Student: The target is the Holliday junction resolvase RusA: MNQTIEFFITMRVPTVTHQEKKVSVVNGKPHFYEPPELADARNKFETYFAPHRPEKPFTGTVRLMTKWLFPVTGKHRSGEYKATKPDTDNMIKLLKDVMTKLEFWGDDAQVASEITEKFWSDRQGIYVKIEKV

The starting antibody Fv, numbered sequentially along each chain, is: VH: QVQLVQSGAEVKKPGASVKVSCKAFGYTSTSYFIHWVRQAPGQGLEWVGWIYVKLGITRYAQKFQGRVTMTRDTSISTAYMELSRLRSDDTAVYYCARGQGGTDLGIVSWGQGTMVTVSS VL: DIQMTQSPSSVSASVGDRVTIACQASQYIESNLNWYQQRPGKAPQLLIYKASNLQSGVPSRFSGSGSGTDFTLTINSLQPEDFATYYCQQSDDPAWTFGGGTKLEIK

Folding the sequences together gives this model.
């Protein structure tokens, strides 16, 4: 029973920072709030990924591969690794939270193998492959 | 084996709202999508939106954004589409429909359709 | 939203003919395209999913091809029951869109 799903999401890849909350000073005290751009990115992932959910969540050990594709600029060529911002850790953290909510799996701890790559590309979006290990 | 049964025909005046129901039979879980597609007389198919029943997540066609609301009641396996500020060009048959599994493999089950007529 | 352009809007053909119907997307949609048949007075029925996969129970005279922006539905050896309107529909974007339809009339 080797469940595998694979798909590509055509979308502008959101720029998600490490900071989930911002800080302001009110009456001399710090005050934390969620940035609207983070909430918008979460909602966009939800609506784009929901149609790809499996009928049954993955069980057991899962490998998640994502390829994050950014439109080529300057001297770069399509298919070349992207070695500049944004950092992938914030992008994949948000996506895994969304995928857990959408029941791609029961618990993101099941993702024991995680491969995240970032490319310059003629096409922008996110390639996703999930397989049971 | 899965059946979608819709509420009956409606006649409305311009400016009113209509709420169409779609009851699902043969389902054992709430992990499915209901799409709404309309067809004006003699015209083509027009996608209105979808709702993911378990979580209530929705997506609407740009044309209907701000006028359509899709909801559901999982206790009675029923999805709803409400269209407000009706005008005569909203006259159409409104279908609810279910896609294959949790993937984007197209619609395989359709309700019988609900005729909504908007006239003064 | 992604625009889907079908051509022709109608076609007349004889039983036994080969008919092709085209569908063009306003942007790259990979192979995320479905084809439906709607007979008069009936709800639509899925024929082809993911551009080229034949839905269960659909006769093999139907086939789909294409990727990217240009797609084709082909009916080989047209039968009397194929009199219907045909729609393409993209599922690449979560906001689905249908083509305008192609009415197939049997001579």
């Amino acid at each position: 029973m080797n469940q595998t799903i694979e798909f590509f999401i055509t979308m502008r890849v959101p720029t998600v920072t490490h900071q989930e909350k911002k800080v302001s000073v009110v009456n001399g005290k710090p005050h934390f709030y969620e940035p609207p751009e983070l909430a918008d990115a979460r909602n966009k992932f939800e609506t784009y990924f929901a149609p790809h959910r499996p009928e049954k969540p993955f069980t057991g050990t899962v490998r998640l591969m994502t390829k994050w594709l950014f439109p080529v600029t300057g001297k770069h060529r399509s298919g070349e690794y992207k070695a500049t911002k944004p950092d992938t850790d914030n992008m994949i953290k948000l996506l895994k939270d969304v995928m857990t909510k959408l029941e791609f799996w029961g618990d993101d701890a099941q993702v024991a193998s995680e491969i995240t790559e970032k490319f310059w590309s003629d096409r922008q979006g996110i390639y996703v492959k999930i397989e049971k290990v | 084996q899965v059946q979608l049964v819709q509420s009956g025909a409606e006649v409305k005046k311009p400016g009113a709202s209509v709420k169409v129901s779609c009851k699902a039979f043969g389902y054992t879980s709430t992990s499915y999508f209901i799409h709404w597609v309309r067809q004006a007389p003699g015209q083509g198919l027009e996608w209105v939106g979808w709702i993911y029943v378990k979580l209530g997540i929705t997506r609407y066609a740009q044309k209907f954004q701000g006028r359509v609301t899709m909801t559901r009641d999982t206790s009675i396996s029923t999805a709803y589409m409400e269209l407000s500020r009706l005008r005569s060009d909203d006259t159409a048959v409104y279908y609810c429909a279910r896609g294959q599994g949790g993937t984007d493999l197209g619609i395989v089950s359709w309700g019988q359709g609900t005729m909504v007529t908007v006239s003064s | 939203d992604i625009q889907m352009t079908q051509s022709p809007s109608s076609v007349s053909a004889s039983v036994g003919d080969r008919v092709t119907i085209a569908c063009q997307a306003s942007q790259y949609i990979e192979s995320n395209l479905n084809w439906y048949q709607q007979r008069p007075g009936k709800a639509p029925q899925l024929l082809i999913y993911k551009a080229s996969n034949l839905q269960s129970g659909v006769p093999s005279r139907f086939s789909g091809s294409g990727s990217g922006t240009d797609f084709t539905l082909t009916i080989n050896s047209l039968q009397p029951e194929d009199f219907a309107t045909y729609y393409c529909q993209q599922s690449d974007d979560p906001a689905w869109t249908f083509g305008g339809g192609t009415k197939l009339e049997i001579k």

All structures and binding outcomes here are predictions, with no measurements behind them.

In the first trial, does VH Tyr52 to Leu favour binding or disfavour it?

Tutor: It is predicted to favour it, so this variant becomes the parent. In CDR-H2, the tyrosine both hydrogen-bonds to target Arg53 and rests against it, while leucine keeps only the packing. New hydrogen bonds join VH Ser31 to target Arg53 and VH Arg59 to target Thr47. With its present neighbours, the smaller side chain may fit more easily.

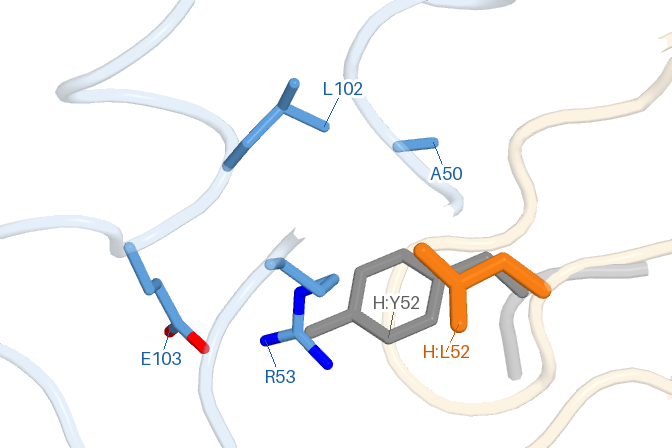
VH Tyr52 to Leu, with the old side chain gray, the new one orange, and target Ala50, Arg53, Leu102 and Glu103 blue. Each close-up shows one of several predicted models, with close polar atoms joined by dashes; the text follows the consensus of the predictions, so the two can differ.

Student: Do VH Arg59 to Ile, VH Gly102 to Leu and VL Asp92 to Leu leave affinity intact?

Tutor: Yes, predicted affinity is about the same, and the parent stays. VH Ile59 and VL Leu92 replace hydrogen bonds with packing, on target Thr47 and Thr10 respectively. VH Leu102 only grazes the target, so the extra hydrophobic surface seems to buy little.

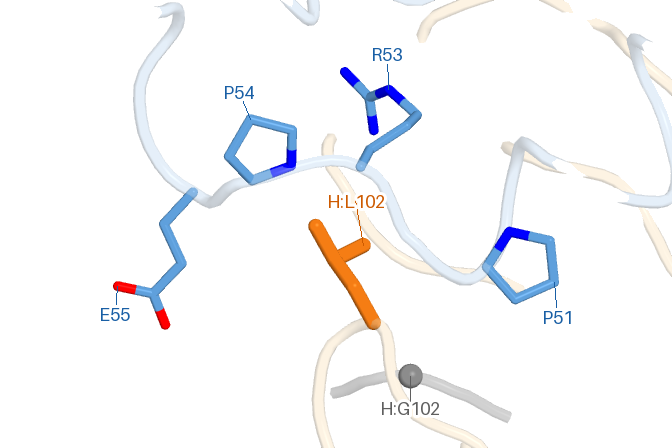
VH Gly102 to Leu beside target Pro51, Arg53, Pro54 and Glu55.

Student: Do VH Ser31 to Arg, VL Glu30 to Phe and VL Asp92 to Gln improve complementarity?

Tutor: Yes, modelled binding improves, and all three carry forward. In CDR-H1, the serine hydrogen-bonds to target Arg53. Arginine reaches further, bonding to the backbone of target Pro54 and Glu55, lying against Lys56 and Pro57, and forming a salt bridge with Glu103, despite the like charge of Arg53 nearby.

VL Phe30 trades a salt bridge with target Arg123 for aromatic packing on target Phe8. VL Gln92 keeps the bond to target Thr10 and adds one to the Phe8 backbone, plausibly because an amide can donate hydrogen bonds. No single mutation can take the credit.

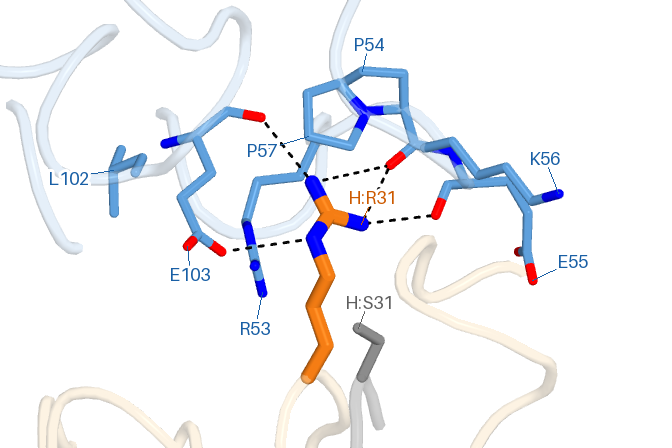
VH Ser31 to Arg with target Arg53 through Pro57 and Glu103.

Student: Judge the VH Arg31 to His variant: does binding drop?

Tutor: Yes, it drops sharply in the prediction, so arginine stays. Histidine hydrogen-bonds to target Arg53 and Glu103, but loses the salt bridge and the contacts with target Pro54 through Pro57. A shorter, mostly neutral side chain probably cannot span both sites.

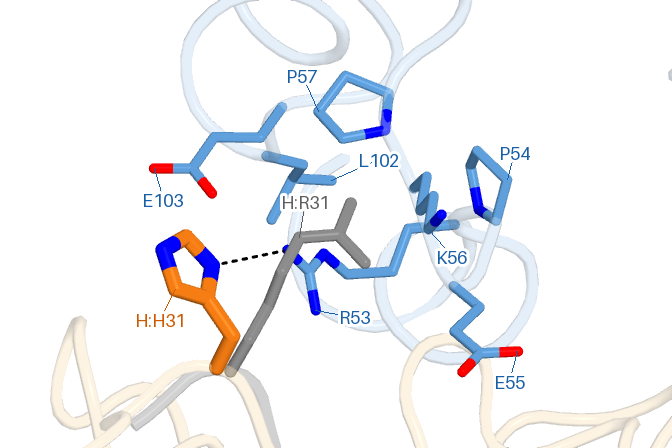
VH Arg31 to His near target Arg53, Pro54, Glu55 and Glu103.

Student: Quick question: do VH Gly101 to Pro and VH Thr103 to Val make it bind better?

Tutor: No, it is expected to bind far worse, and neither is kept. In CDR-H3, proline presses on target Glu55, which glycine only brushes, while valine, like threonine, skims target Pro51. VL Tyr28 loses target Arg123, and VL Gln92 its bond to target Thr10. A stiffer loop or the missing hydroxyl could be responsible.

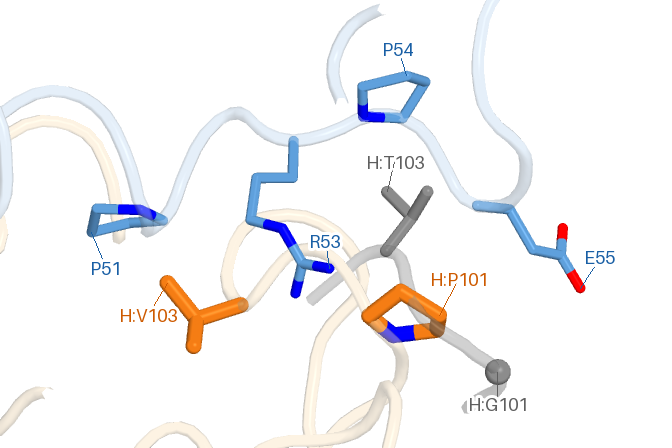
VH Gly101 to Pro and VH Thr103 to Val beside target Pro51, Arg53, Pro54 and Glu55.

Student: Does returning VH Leu52 to Tyr reduce affinity?

Tutor: Yes, it reduces computed affinity, and the parent stands. Leucine lies against target Arg53, whereas tyrosine engages target Glu46 and Thr47 in a shifted pose. VH Arg31 loses its bonds to the target Pro54 and Glu55 backbone. The ring seems hard to accommodate in these surroundings.

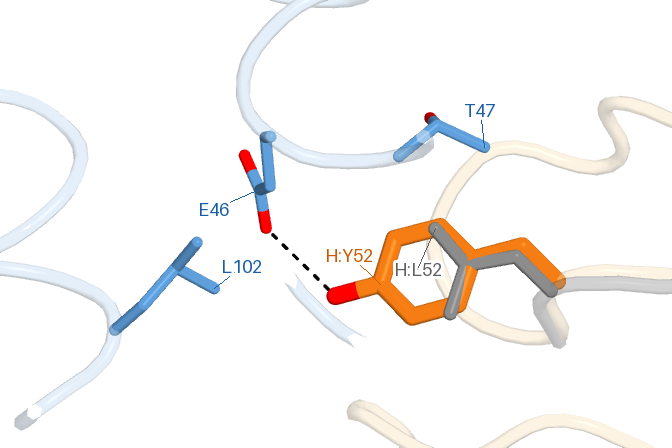
VH Leu52 to Tyr with target Glu46, Thr47 and Leu102.

Student: Does VH Arg31 to Trp favour binding or disfavour it?

Tutor: It strongly disfavours it in the model, so the parent is unchanged. Tryptophan contacts target Arg53 and Leu102 and hydrogen-bonds to Glu103, but lacks arginine's salt bridge and its bonds to the loop backbone. The binder shifts, and VH Trp50, Leu52 and Lys54 each lose packing. Bulk appears to be a poor substitute for flexible reach and charge.

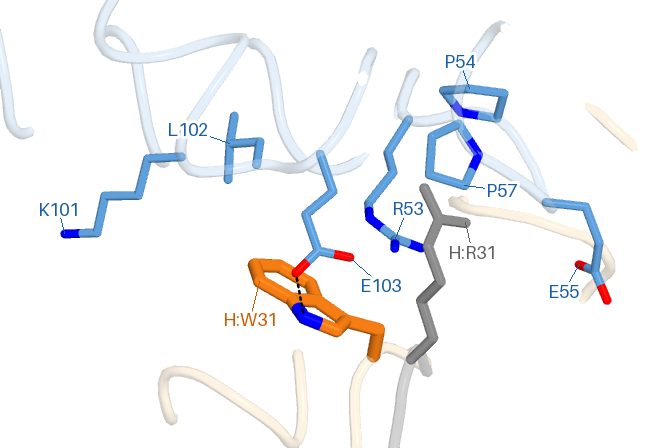
VH Arg31 to Trp among target Arg53, Pro54, Glu55, Leu102 and Glu103.

Student: Do VL Tyr28 to Arg and VL Pro94 to Leu leave affinity intact?

Tutor: No, predicted affinity falls steeply, and both are dropped. In the parent, VL Tyr28 rests on target Arg123, and VL Pro94 on target Thr47 and Tyr48. The variant cannot be placed reliably, so its contacts offer no explanation. Charge repulsion and a looser CDR-L3 are only possibilities.

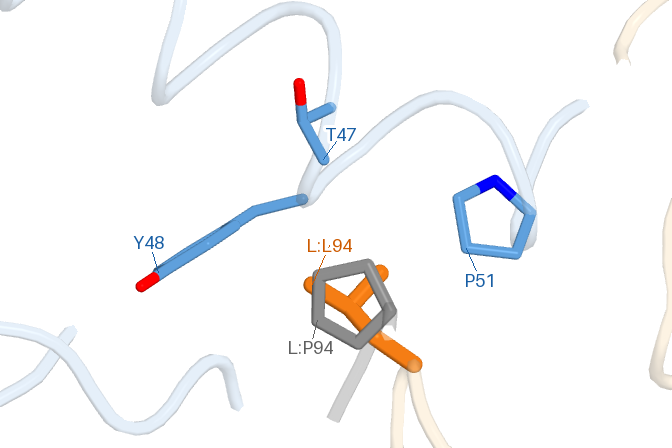
VL Pro94 to Leu with target Thr47, Tyr48 and Pro51.

Student: Do VH Phe33 to Tyr and VH Thr103 to Gln improve complementarity?

Tutor: No, modelled binding worsens greatly, and the parent stays. Tyrosine keeps the packing on target Ala50 and Pro51 and bonds to the Ala50 backbone. Glutamine goes beyond threonine's faint contacts to reach the target Thr4 backbone. However, VH Trp50 loses target Thr47 and VL Gln92 its bond to target Thr10, so the new bonds may come at the expense of the wider fit.

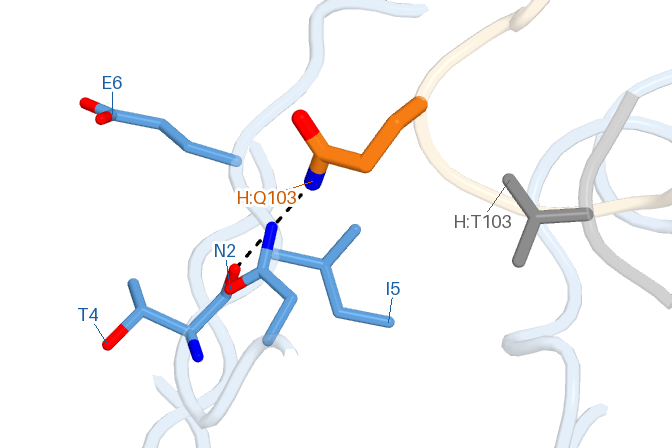
VH Thr103 to Gln near target Asn2, Thr4, Ile5 and Glu6.

Student: Judge VH Arg31 to Asn, VH Leu55 to Trp and VH Gly101 to Lys together: does binding drop?

Tutor: No, predicted binding holds roughly steady, and the parent is retained. Asparagine bonds to target Arg53 and Glu103 without arginine's reach along the loop. Tryptophan spreads over target Lys101, Leu102 and Glu103, where leucine meets only Leu102, and lysine leans on target Glu55. That added packing may offset losing arginine.

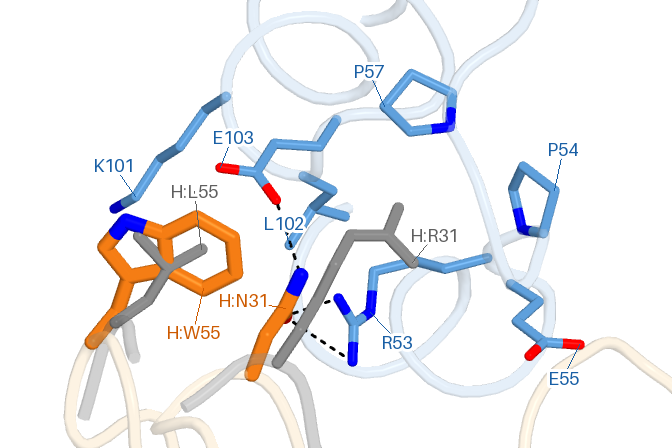
VH Arg31 to Asn and VH Leu55 to Trp with target Arg53, Lys101, Leu102 and Glu103.

Student: Quickly, do VH Phe33 to Leu and VH Leu52 to Tyr make it bind better?

Tutor: Yes, computed binding goes up, making this the parent. Packing at VH 33 moves from target Ala50 and Pro51 to Pro51 and Arg53. VH Tyr52 keeps leucine's contact with target Arg53 and adds target Leu102, while VH Arg31 escapes the nearby like charge. Since tyrosine alone is unfavourable, the smaller VH Leu33 may make room for its ring.

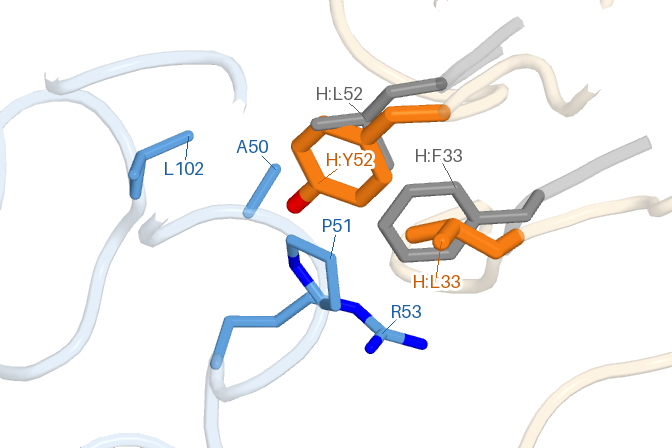
VH Phe33 to Leu and VH Leu52 to Tyr beside target Ala50, Pro51, Arg53 and Leu102.

Student: Do VH Gly101 to Ser, VH Leu105 to Ala and VL Gln92 to Glu reduce affinity?

Tutor: Yes, a large reduction is predicted, and none is kept. Serine gains a hydrogen bond to target Glu55, but alanine gives up leucine's packing on target Pro51 and His52. Glutamate holds target Thr10 yet loses the Phe8 backbone bond, probably for lack of a donor. Either loss could matter.

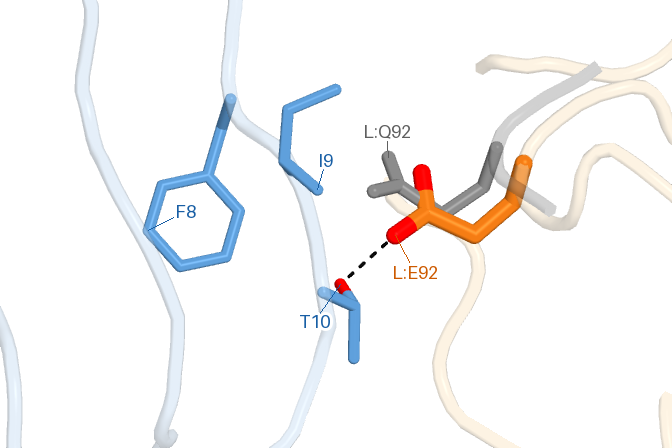
VL Gln92 to Glu with target Phe8, Ile9 and Thr10.

Student: Do VH Val53 to Ile, VH Leu55 to Ser and VH Thr103 to Ser favour binding or disfavour it?

Tutor: They disfavour it in the prediction, so the parent stands. VH 53 makes no lasting target contact either way. VH Ser55 loses the packing on target Lys101, VH Ser103 loses the bond to the target Glu6 backbone, and the pose moves. The smaller side chains may brace the binder less well.

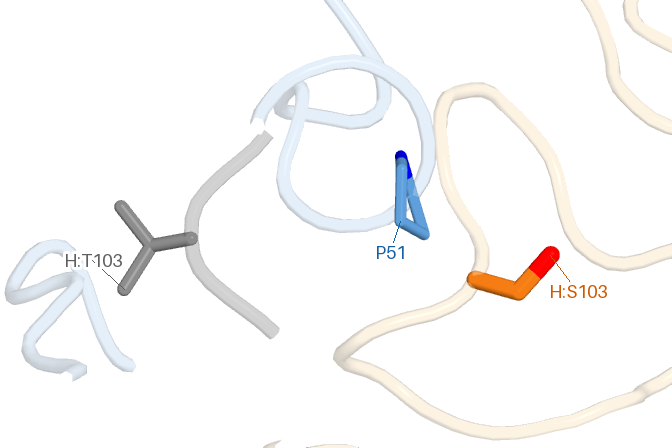
VH Thr103 to Ser near target Pro51.

Student: Does VH Leu105 to Phe leave affinity intact?

Tutor: No, expected affinity drops heavily, and leucine stays. Leucine nestles against target Pro51 and His52, whereas phenylalanine only skims target Glu55. The binder shifts, losing VL contacts with target Arg123 and Thr10. The rigid ring is probably the wrong shape for this spot.

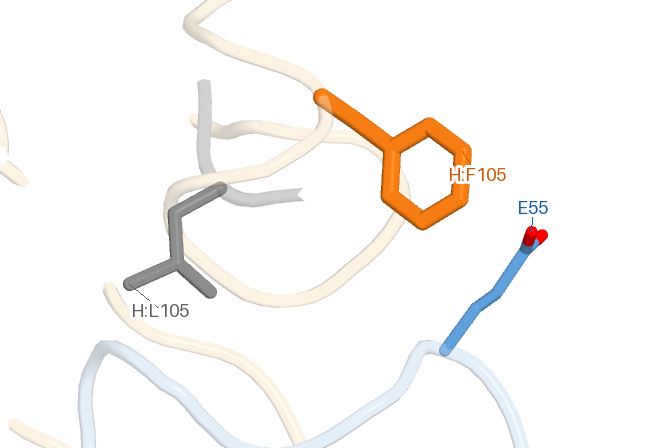
VH Leu105 to Phe near target Glu55.

Student: Which design comes out best overall?

Tutor: The parent from the eleventh trial, predicted to bind far better than the start. It carries VH Ser31 to Arg, VH Phe33 to Leu, VL Glu30 to Phe and VL Asp92 to Gln, with VH 52 back at tyrosine: VH: QVQLVQSGAEVKKPGASVKVSCKAFGYTSTRYLIHWVRQAPGQGLEWVGWIYVKLGITRYAQKFQGRVTMTRDTSISTAYMELSRLRSDDTAVYYCARGQGGTDLGIVSWGQGTMVTVSS VL: DIQMTQSPSSVSASVGDRVTIACQASQYIFSNLNWYQQRPGKAPQLLIYKASNLQSGVPSRFSGSGSGTDFTLTINSLQPEDFATYYCQQSQDPAWTFGGGTKLEIK

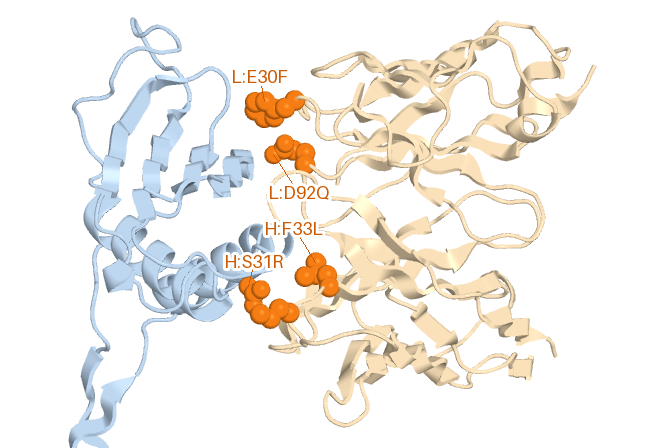
The final complex, with the target pale blue, the binder pale orange and side chains that differ from the start as orange spheres.

Student: What does this target want from a binder?

Tutor: The predictions favour a long, positive hydrogen-bond donor at VH 31, linking target Glu103 to the Pro54 and Glu55 backbone. They favour closely fitted packing over target Thr47 to Arg53, supplied by VH Leu33, Trp50, Tyr52 and Leu105 and VL Pro94. VL Phe30 and Gln92 offer a ring and an amide to the target strand at Phe8 and Thr10, while VL Tyr28 covers target Arg123.

They argue against histidine or tryptophan at VH 31, phenylalanine at VH 105, and pairing VH Phe33 with Tyr52. Less certainly, because these come in combinations, they discourage proline at VH 101, small residues at VH 55 or 105, and glutamate at VL 92.